The target is a polyketide synthase thioesterase domain-containing protein.

Target sequence: MNSTWFRRFTTGAGNGPRLVCFPHAGGSATAYVQLARTLPADFDVLSVQYPGRQDRYREAPFTDLAPLVEAVAEELADVLAAEPGRPYALFGHSMGALVAYETARLLARGELPGPQRLFLSGRGAPLPGAGGHDGLYEDDDVLAEVRRLGGTDQAMLDNPEVLEMVLPALRADYGALATYRWREGEPLTAAVTVLVGDCDPMVSVQEAQTWREHTSGEFALKVFSGGHFYLVDHVGQVAAAVTEGLLAGSASS

Starting nanobody, numbered sequentially: EVQLVESGGRLVRTGGSLRLSCAASGFTFPFDGMGWFRQAPGKEREVVAAILGYRGPTWHADFVKGRFTISRDNAKNTVYLQMNSLKPEDTAVYYCAAIFGLLQLEADKFEYWGQGTQVTVSS

The two are predicted to dock like this:
């Protein structure tokens, strides 16, 4: 695989299922190193590297969600076509959950098999007429949101050199979220496992359950102690939930 | 397997210079953050300097500013700490550390650690 859109942190050589992981706003493919290393060795774990991050720093980040989804779906379709019988799932956190969801919807309109399961972390389902992050247009508003979510040390966000490094991707990602509008369509047929922190200021457990309306397949909810980035502190439990969902899906195929 | 291996710690005189190296192996991407921490006897581990992201800025603690410089060579996957104007108070075990994902400077947030290298500054 030679795509610039995916990174592997394990060999992925076995016969296990594939997991494609979608980072949060401002995040990079390395957000999933620990999850990838904790999952069973026979799983093929791919992490999406969005333009404008790390080794893709010279590429402009996407500022609208639809073109981002189109680009990643095209690249993923090539990966899937190379191993057409291998089952796969998508994992996304925060913005990454929305990108994963929309990617699955786009793939469903094509000829390739859809994912057996989506793991959707740290946000609720999109709703008609309700914008997710409308109103985050200024750098100060974006930074205030990042502080509220607790993903980055306050002392680092006060450092001008650090801000110069992180703001371009954050600005683009929050801009894409601010203009995102959910277009009504058929529910997914893939199973869905929702993961959420019990103290997440962005999403309640009840809001996380709204994903049930977006699939006709099996639905499960996993609640963890912690805030928006609960998964950093619960990698083993998250890996167990992913493994359970993927092995259950493989057995029922 | 990701491993961090420090080298270069030794005995030096007050006012002297020393360069520490930290070679990372078992991974093909730069960490989101790499840094140097130190722990003197009876003290808590403290951050000395960090490099943030693939091409990110450097950060130095106030107590080493102007004396220590962190740098990296991405081709060798190696981070360096150049230590100048050394003082007896700089005597400590120096640890290389790395983090993926979220940007943090607290020791308990770093996922990967070297074994440490002893720096001793004699009066």
């Amino acid at each position: 695989m030679n795509s610039t859109w995916f990174r592997r942190f394990t060999t992925g050589a076995g016969n296990g299922p594939r997991l494609v992981c979608f980072p949060h706003a401002g995040g990079s493919a390395t957000a999933y190193v620990q999850l990838a290393r904790t999952l069973p060795a026979d799983f093929d774990v791919l992490s999406v590297q969005y333009p404008g991050r790390q080794d893709r720093y010279r590429e402009a980040p996407f500022t609208d969600l639809a073109p981002l989804v189109e680009a990643v779906a095209e690249e993923l379709a090539d990966v899937l076509a190379a191993e057409p019988g291998r089952p796969y799932a998508l994992f996304g956190h925060s913005m990454g959950a929305l990108v994963a969801y929309e990617t699955a919807r786009l793939l469903a309109r094509g000829e390739l098999p859809g994912p057996q399961r989506l793991f959707l972390s740290g946000r609720g389902a999109p709703l008609p007429g309700a914008g997710g992050h409308d109103g985050l247009y200024e750098d100060d508003d974006v930074l205030a949101e990042v502080r509220r979510l607790g993903g980055t040390d306050q002392a680092m966000l006060d450092n001008p050199e650090v801000l110069e490094m992180v703001l371009p991707a954050l600005r683009a990602d929050y801009g894409a979220l601010a203009t995102y509008r959910w277009r009504e369509g058929e529910p997914l047929t893939a199973a869905v496992t929702v993961l959420v922190g019990d103290c997440d200021p962005m999403v309640s457990v009840q809001e996380a359950q709204t994903w049930r309306e977006h699939t006709s397949g099996e639905f499960a909810l996993k609640v963890f102690s912690g805030g928006h980035f609960y998964l950093v502190d619960h990698v083993g439990q998250v890996a167990a939930a992913v493994t359970e969902g993927l092995l259950a899906g493989s057995a029922s195929s | 397997e990701v491993q961090l291996v420090e080298s270069g710690g030794r005995l030096v005189r007050t006012g002297g210079s020393l360069r520490l190296s930290c070679a990372a192996s078992g991974f093909t991407f730069p960490f989101d953050g790499m840094g140097w921490f130190r722990q003197a006897p009876g003290k808590e581990r403290e951050v000395v300097a960090a490099i943030l992201g693939y091409r990110g800025p450097t950060w130095h603690a106030d107590f080493v500013k102007g004396r220590f410089t962190i740098s990296r060579d991405n081709a060798k996957n190696t981070v360096y700490l150049q230590m100048n104007s050394l003082k007896p108070e700089d005597t400590a075990v120096y640890y290389c550390a790395a983090i993926f994902g979220l940007l943090q400077l607290e020791a308990d947030k770093f996922e990967y650690w070297g074994q440490g290298t002893q720096v001793t500054v004699s009066s």

All structures and binding outcomes here are computed predictions, and none comes from an experiment.

## Step 1

Problem: What happens when the binder's Phe29 (CDR1) and Phe100 (CDR3) both change to Tyr?

Solution: Predicted binding is much stronger, and both mutations are kept. Tyr29 still lies against target Arg7 and Phe9, but now also touches target Arg8 and hydrogen-bonds to its backbone. Tyr100 stays on target Thr30 and Val33. Adding hydroxyls preserves the ring contacts, though neither mutation can be credited alone.

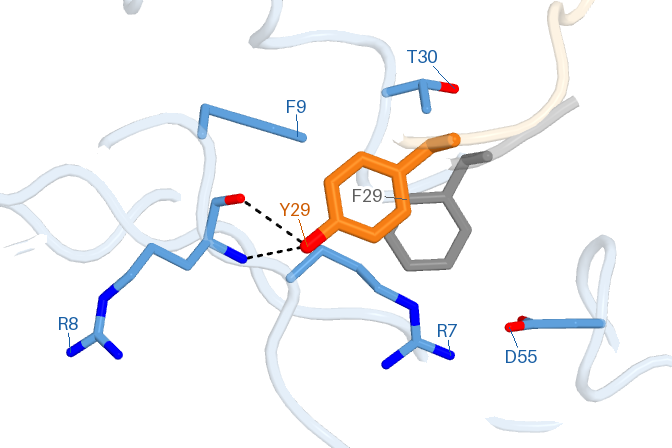
Phe29 to Tyr (old side chain gray, new orange), with target Arg7, Arg8 and Phe9 in blue. Each close-up shows one of several predicted models, with close polar atoms joined by dashes; some don't hold up in repeat predictions, and the text doesn't count them.

## Step 2

Problem: How do Leu102 to Trp and Glu106 to Lys, both in CDR3, affect the running best?

Solution: Predicted affinity is far lower, so both are dropped. Leu102 rests against target Gly151, Phe229 and Val232, whereas Trp meets target His24, Thr152 and Leu170, perhaps because it is too large for the original spot. Position 106 loses only a glancing contact with target Asp153.

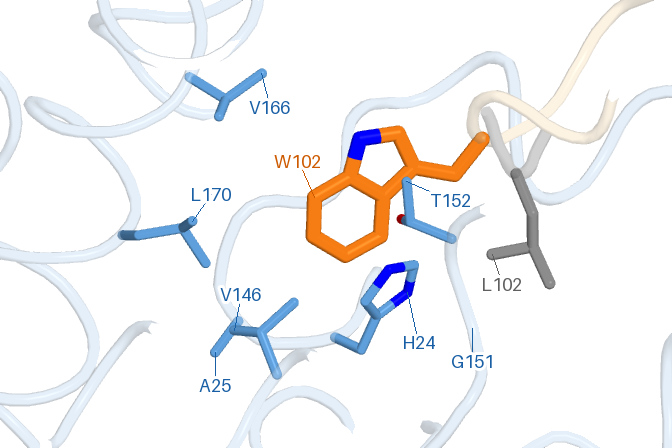
Leu102 to Trp, with target His24, Gly151, Thr152 and Leu170.

## Step 3

Problem: What if Glu106 to Lys is instead paired with Glu111 to Thr, also in CDR3?

Solution: Predicted binding is improved, giving a new running best. Thr111 keeps the hydrogen bond to target Gln34 but gives up a salt bridge to target Arg37. Lys106 makes no lasting contact, so any benefit may come from removing a negative charge near target Asp153. This also makes Trp102 the likelier culprit in step 2.

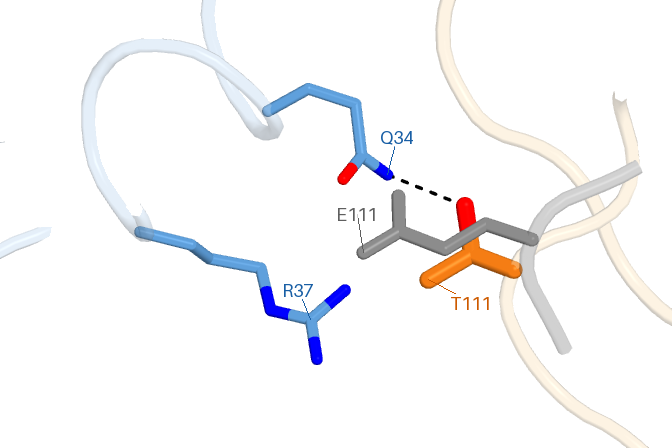
Glu111 to Thr, with target Gln34 and Arg37.

## Step 4

Problem: What do Gly53 to Arg and Thr58 to Ala do in CDR2?

Solution: The variant underperforms in silico and is set aside. Position 53 trades a faint contact with target Met165 for one with target Gln54, while position 58 keeps its backbone hydrogen bond to target Asn159. The contacts do not explain the loss.

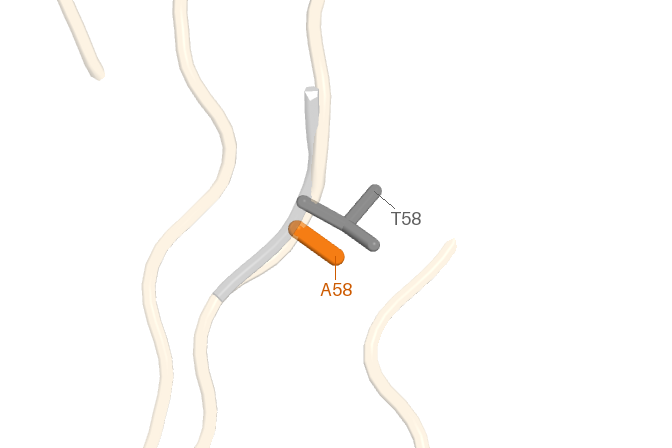
Thr58 to Ala, with no target residue near enough to draw.

## Step 5

Problem: How does the binder respond to Asp32 to Asn in CDR1 and Thr58 to Tyr in CDR2?

Solution: Predicted binding is sharply reduced, and neither is kept. Asp32 normally hydrogen-bonds to target Thr30 and Gln54, and the Thr58 backbone to target Asn159. The variant cannot be placed reliably on the target, so the cause is unclear.

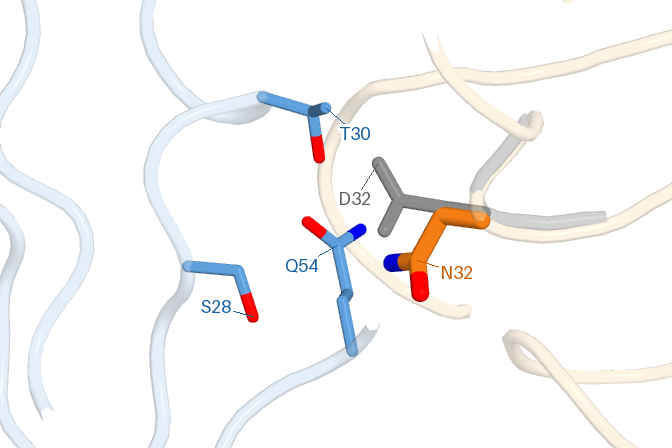
Asp32 to Asn, with target Ser28, Thr30 and Gln54.

## Step 6

Problem: What follows from Gly101 to Ile and Tyr112 to Ile in CDR3?

Solution: The pair is predicted to destabilize the complex greatly and is discarded. Gly101 only grazes the target, while Ile101 presses on target Ala31 and Val232. Position 112 stays against target Arg37. Hydrogen bonds from Tyr29 to target Arg8 and Thr58 to target Asn159 disappear, suggesting that bulk at 101 shifts the binder.

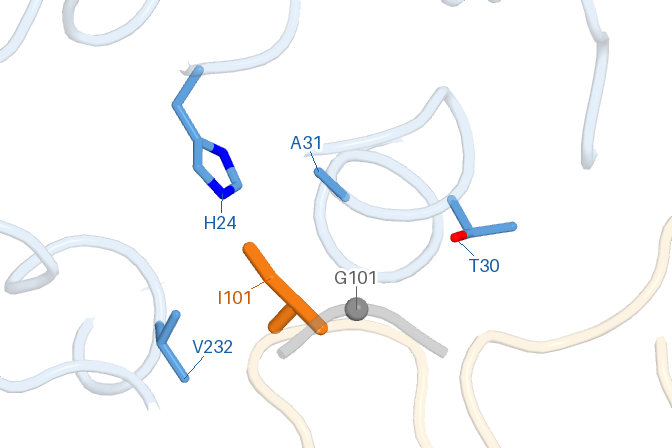
Gly101 to Ile, with target Thr30, Ala31 and Val232.

## Step 7

Problem: How do Leu52 to Met in CDR2 and Leu103 to Asp in CDR3 fare?

Solution: Predicted binding is much weaker, so the running best stands. Met52 firms up a light contact with target Val162. Asp103 keeps the backbone hydrogen bond to target Asp153, but neighboring Leu102 loses target Gly151 and Phe229. Placing a carboxylate near that acidic target residue may unsettle the loop.

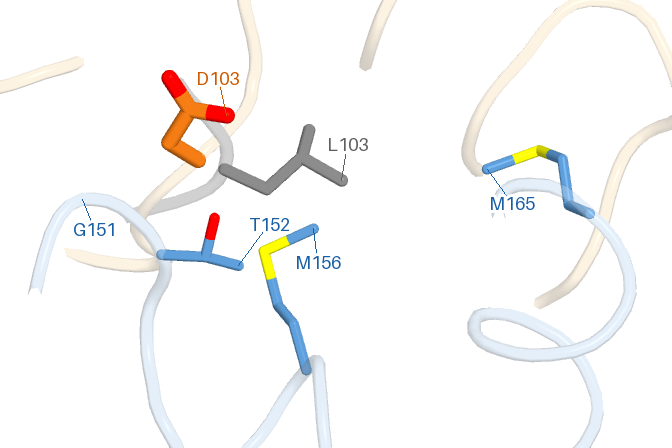
Leu103 to Asp, with target Gly151, Thr152, Met156 and Met165.

## Step 8

Problem: What is the effect of Pro30 to Tyr with Asp32 to Leu in CDR1?

Solution: The variant underperforms badly in silico and is dropped. Tyr30 reaches target Arg7, Gln54 and Asp55, where Pro only brushes target Thr30. Leu32 touches target Gln54 but cannot replace Asp's hydrogen bonds, and Tyr29 loses target Arg7 and Arg8. The new contacts apparently fail to offset these losses.

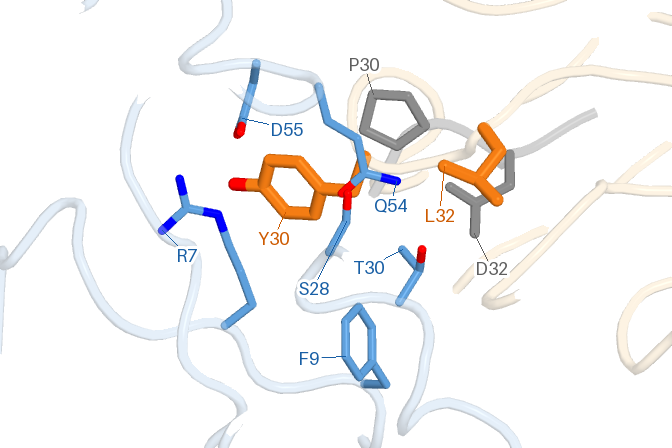
Pro30 to Tyr and Asp32 to Leu, with target Arg7, Thr30, Gln54 and Asp55.

## Step 9

Problem: What about Pro30 to Leu in CDR1 with Gly101 to Tyr in CDR3?

Solution: Predicted affinity is much lower, and both are rejected. Leu30 finds no stable partner, while Tyr101 spreads across target His24, Ala31, Phe229 and Val232. The same two hydrogen bonds vanish as in step 6, supporting the inference that position 101 must stay small.

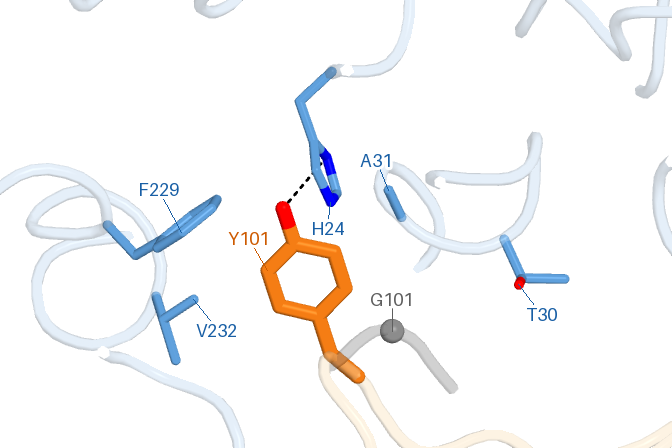
Gly101 to Tyr, with target His24, Ala31, Phe229 and Val232.

## Step 10

Problem: How do Leu102 to Met and Leu103 to Phe in CDR3 compare with the running best?

Solution: Predicted binding is weaker, so both leucines stay. Met102 exchanges target Val232 for His24. Phe103 keeps its backbone hydrogen bond and adds target Thr152, Met156, Met165 and Val166. Losing Val232 may matter more than the added packing, but the mutations are not separated.

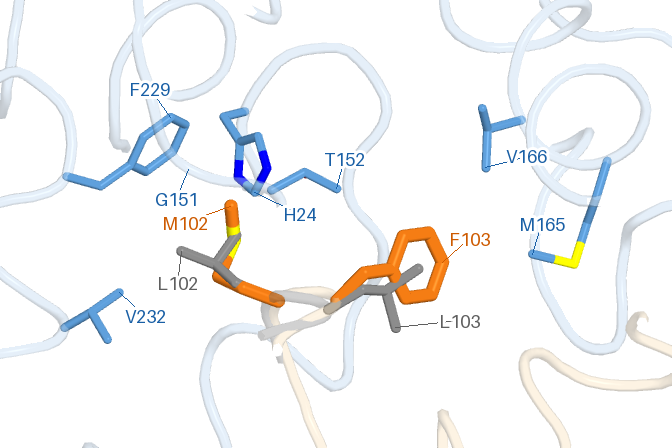
Leu102 to Met and Leu103 to Phe, with target His24, Met165, Phe229 and Val232.

## Step 11

Problem: What comes of Gly33 to Leu in CDR1 and Gly56 to Asn in CDR2?

Solution: The variant outperforms the running best in silico and replaces it. Neither glycine makes a lasting contact, nor does Asn56, but Leu33 reaches target Met156. The Thr58 backbone also gains a hydrogen bond to target Glu161. Covering the hydrophobic methionine plausibly helps, although Asn56 could contribute indirectly.

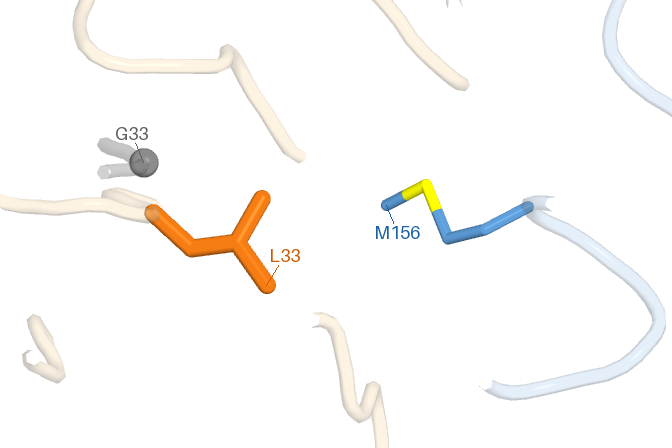
Gly33 to Leu, with target Met156.

## Step 12

Problem: What if Asp32 to Asn in CDR1 accompanies Arg55 to Tyr in CDR2?

Solution: Predicted binding is essentially unchanged, and neither is adopted. Asn32 hydrogen-bonds to target Gln54 but no longer to Thr30. Tyr55 retains target Tyr57 and Met165 and adds a hydrogen bond to the Gln54 backbone. Either these effects cancel, or Asn32 is tolerated and Tyr58 is the main liability in step 5.

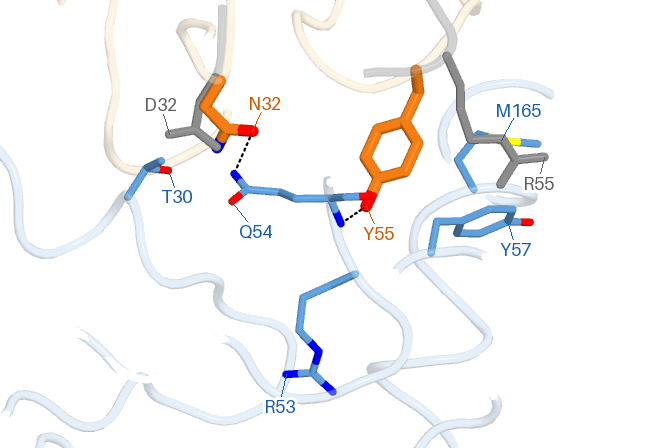
Asp32 to Asn and Arg55 to Tyr, with target Thr30, Gln54, Tyr57 and Met165.

## Step 13

Problem: How do Tyr29 to Phe in CDR1 and Thr111 to Asp in CDR3 perform?

Solution: Predicted affinity is about the same, so the running best remains. Phe29 keeps target Arg7 and Phe9 without the Arg8 hydrogen bond, and Asp111 still touches target Gln34. That bond therefore seems dispensable, and its loss in earlier steps may be a symptom of a shifted binder.

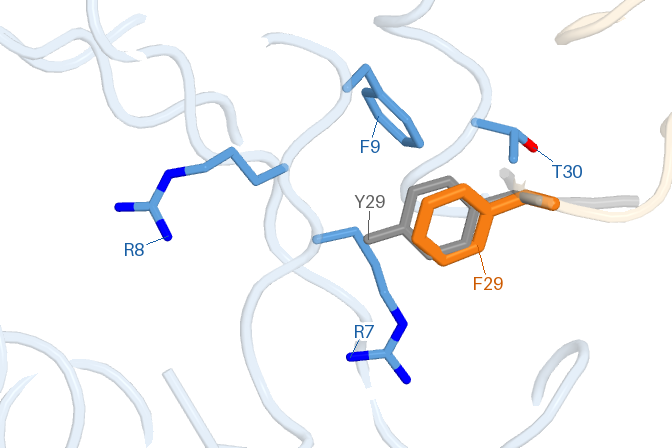
Tyr29 to Phe, with target Arg7, Arg8 and Phe9.

## Step 14

Problem: What results from Thr58 to Ala in CDR2 with Leu102 to Phe in CDR3?

Solution: Predicted binding holds level, and neither is carried forward. Ala58 keeps the backbone bond to target Asn159 but not Glu161. Phe102 swaps target Gly151 for His24 while retaining the hydrophobic Phe229 and Val232. Ala58 appears tolerated, which casts suspicion on Arg53 in step 4.

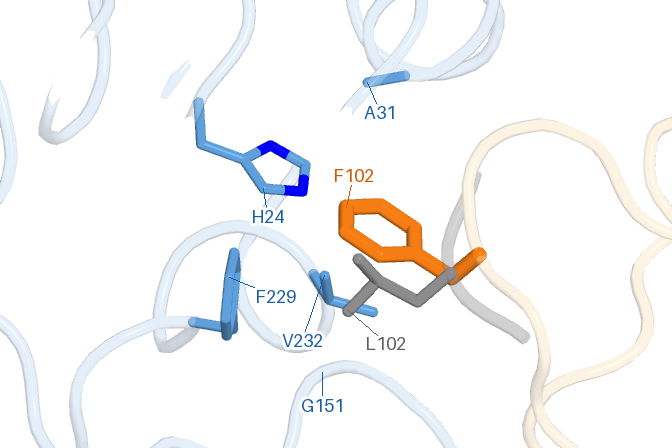
Leu102 to Phe, with target His24, Phe229 and Val232.

## Step 15

Problem: Where do Pro30 to Asp in CDR1 and Leu102 to Ile in CDR3 leave the design?

Solution: It roughly ties in silico, and the running best is retained. Asp30, like Pro, only skims target Thr30. Ile102 loses target Phe229 but holds Gly151 and Val232. Every tolerated residue at 102 touches Val232, hinting that this contact matters.

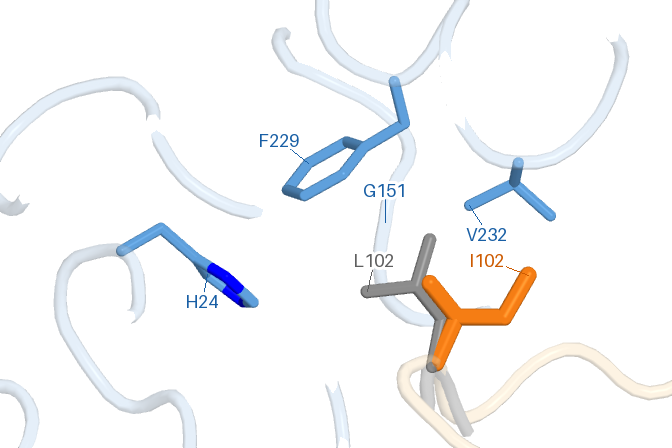
Leu102 to Ile, with target Gly151, Phe229 and Val232.

## Step 16

Problem: What happens with Arg55 to Gly in CDR2 and Lys109 to Tyr in CDR3?

Solution: Predicted affinity hardly moves, so neither is kept. Gly55 gives up target Tyr57 and most contact with Met165. Tyr109 replaces a salt bridge to target Asp233 with packing against Val232. Neither basic side chain seems essential, though Tyr109 may compensate.

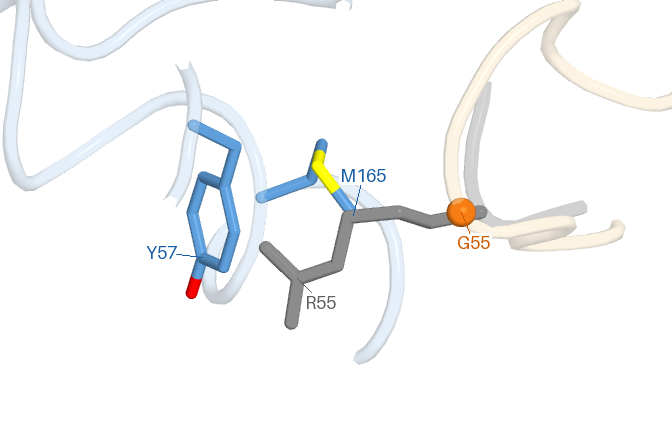
Arg55 to Gly, with target Tyr57 and Met165.

## Step 17

Problem: How do Leu103 to Tyr and Thr111 to Asp fare in CDR3?

Solution: Predicted binding is about unchanged, and both are left out. Tyr103 preserves the backbone bond to target Asp153 and adds target Met156, Met165 and Val166. Asp111 stays against target Gln34 and gains a hydrogen bond to it. As in step 10, extra packing at 103 brings no evident benefit.

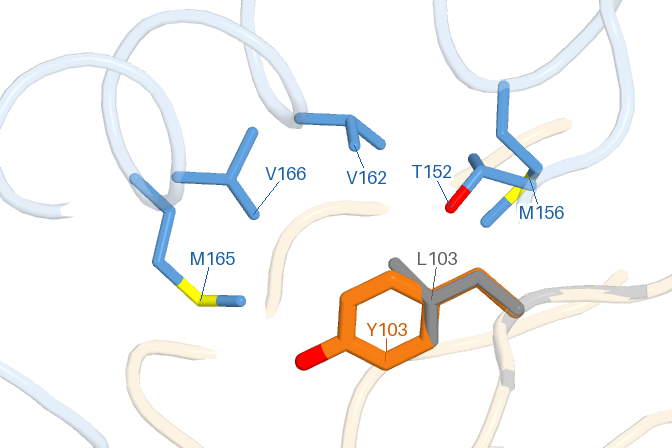
Leu103 to Tyr, with target Met156, Met165 and Val166.

## What the predictions favor

The overall best is the step 11 design, with far stronger predicted binding than the start. It carries Phe29 to Tyr, Gly33 to Leu, Gly56 to Asn, Phe100 to Tyr, Glu106 to Lys and Glu111 to Thr.

Final sequence: EVQLVESGGRLVRTGGSLRLSCAASGFTYPFDLMGWFRQAPGKEREVVAAILGYRNPTWHADFVKGRFTISRDNAKNTVYLQMNSLKPEDTAVYYCAAIYGLLQLKADKFTYWGQGTQVTVSS

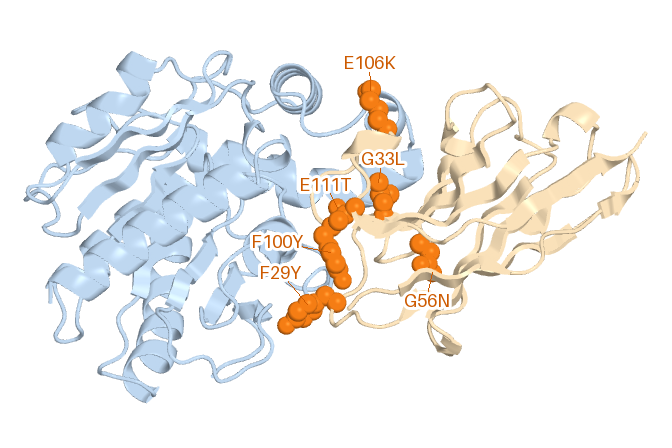
The final complex, target pale blue and binder pale orange, with mutated side chains as orange spheres.

In CDR1, the predictions favor an aromatic ring at 29 against target Arg7 and Phe9, a hydrogen-bonding side chain at 32 for target Gln54, and Leu33 on target Met156. In CDR2, Leu52, Pro57 and Trp59 cover the hydrophobic patch around target Met156, Val162 and Met165.

In CDR3, they favor Tyr100 on target Thr30 and Val33, and Leu, Ile or Phe at 102 against target Val232. The backbone at 103 pairs with target Asp153, and polar side chains at 111 and 112 meet target Gln34.

Because the mutations come in pairs, individual preferences remain inferences. The predictions argue against bulk at 101, Trp at 102, Leu at 32 and acidic residues at 103 or 106, and more tentatively against Arg at 53 and Tyr at 58.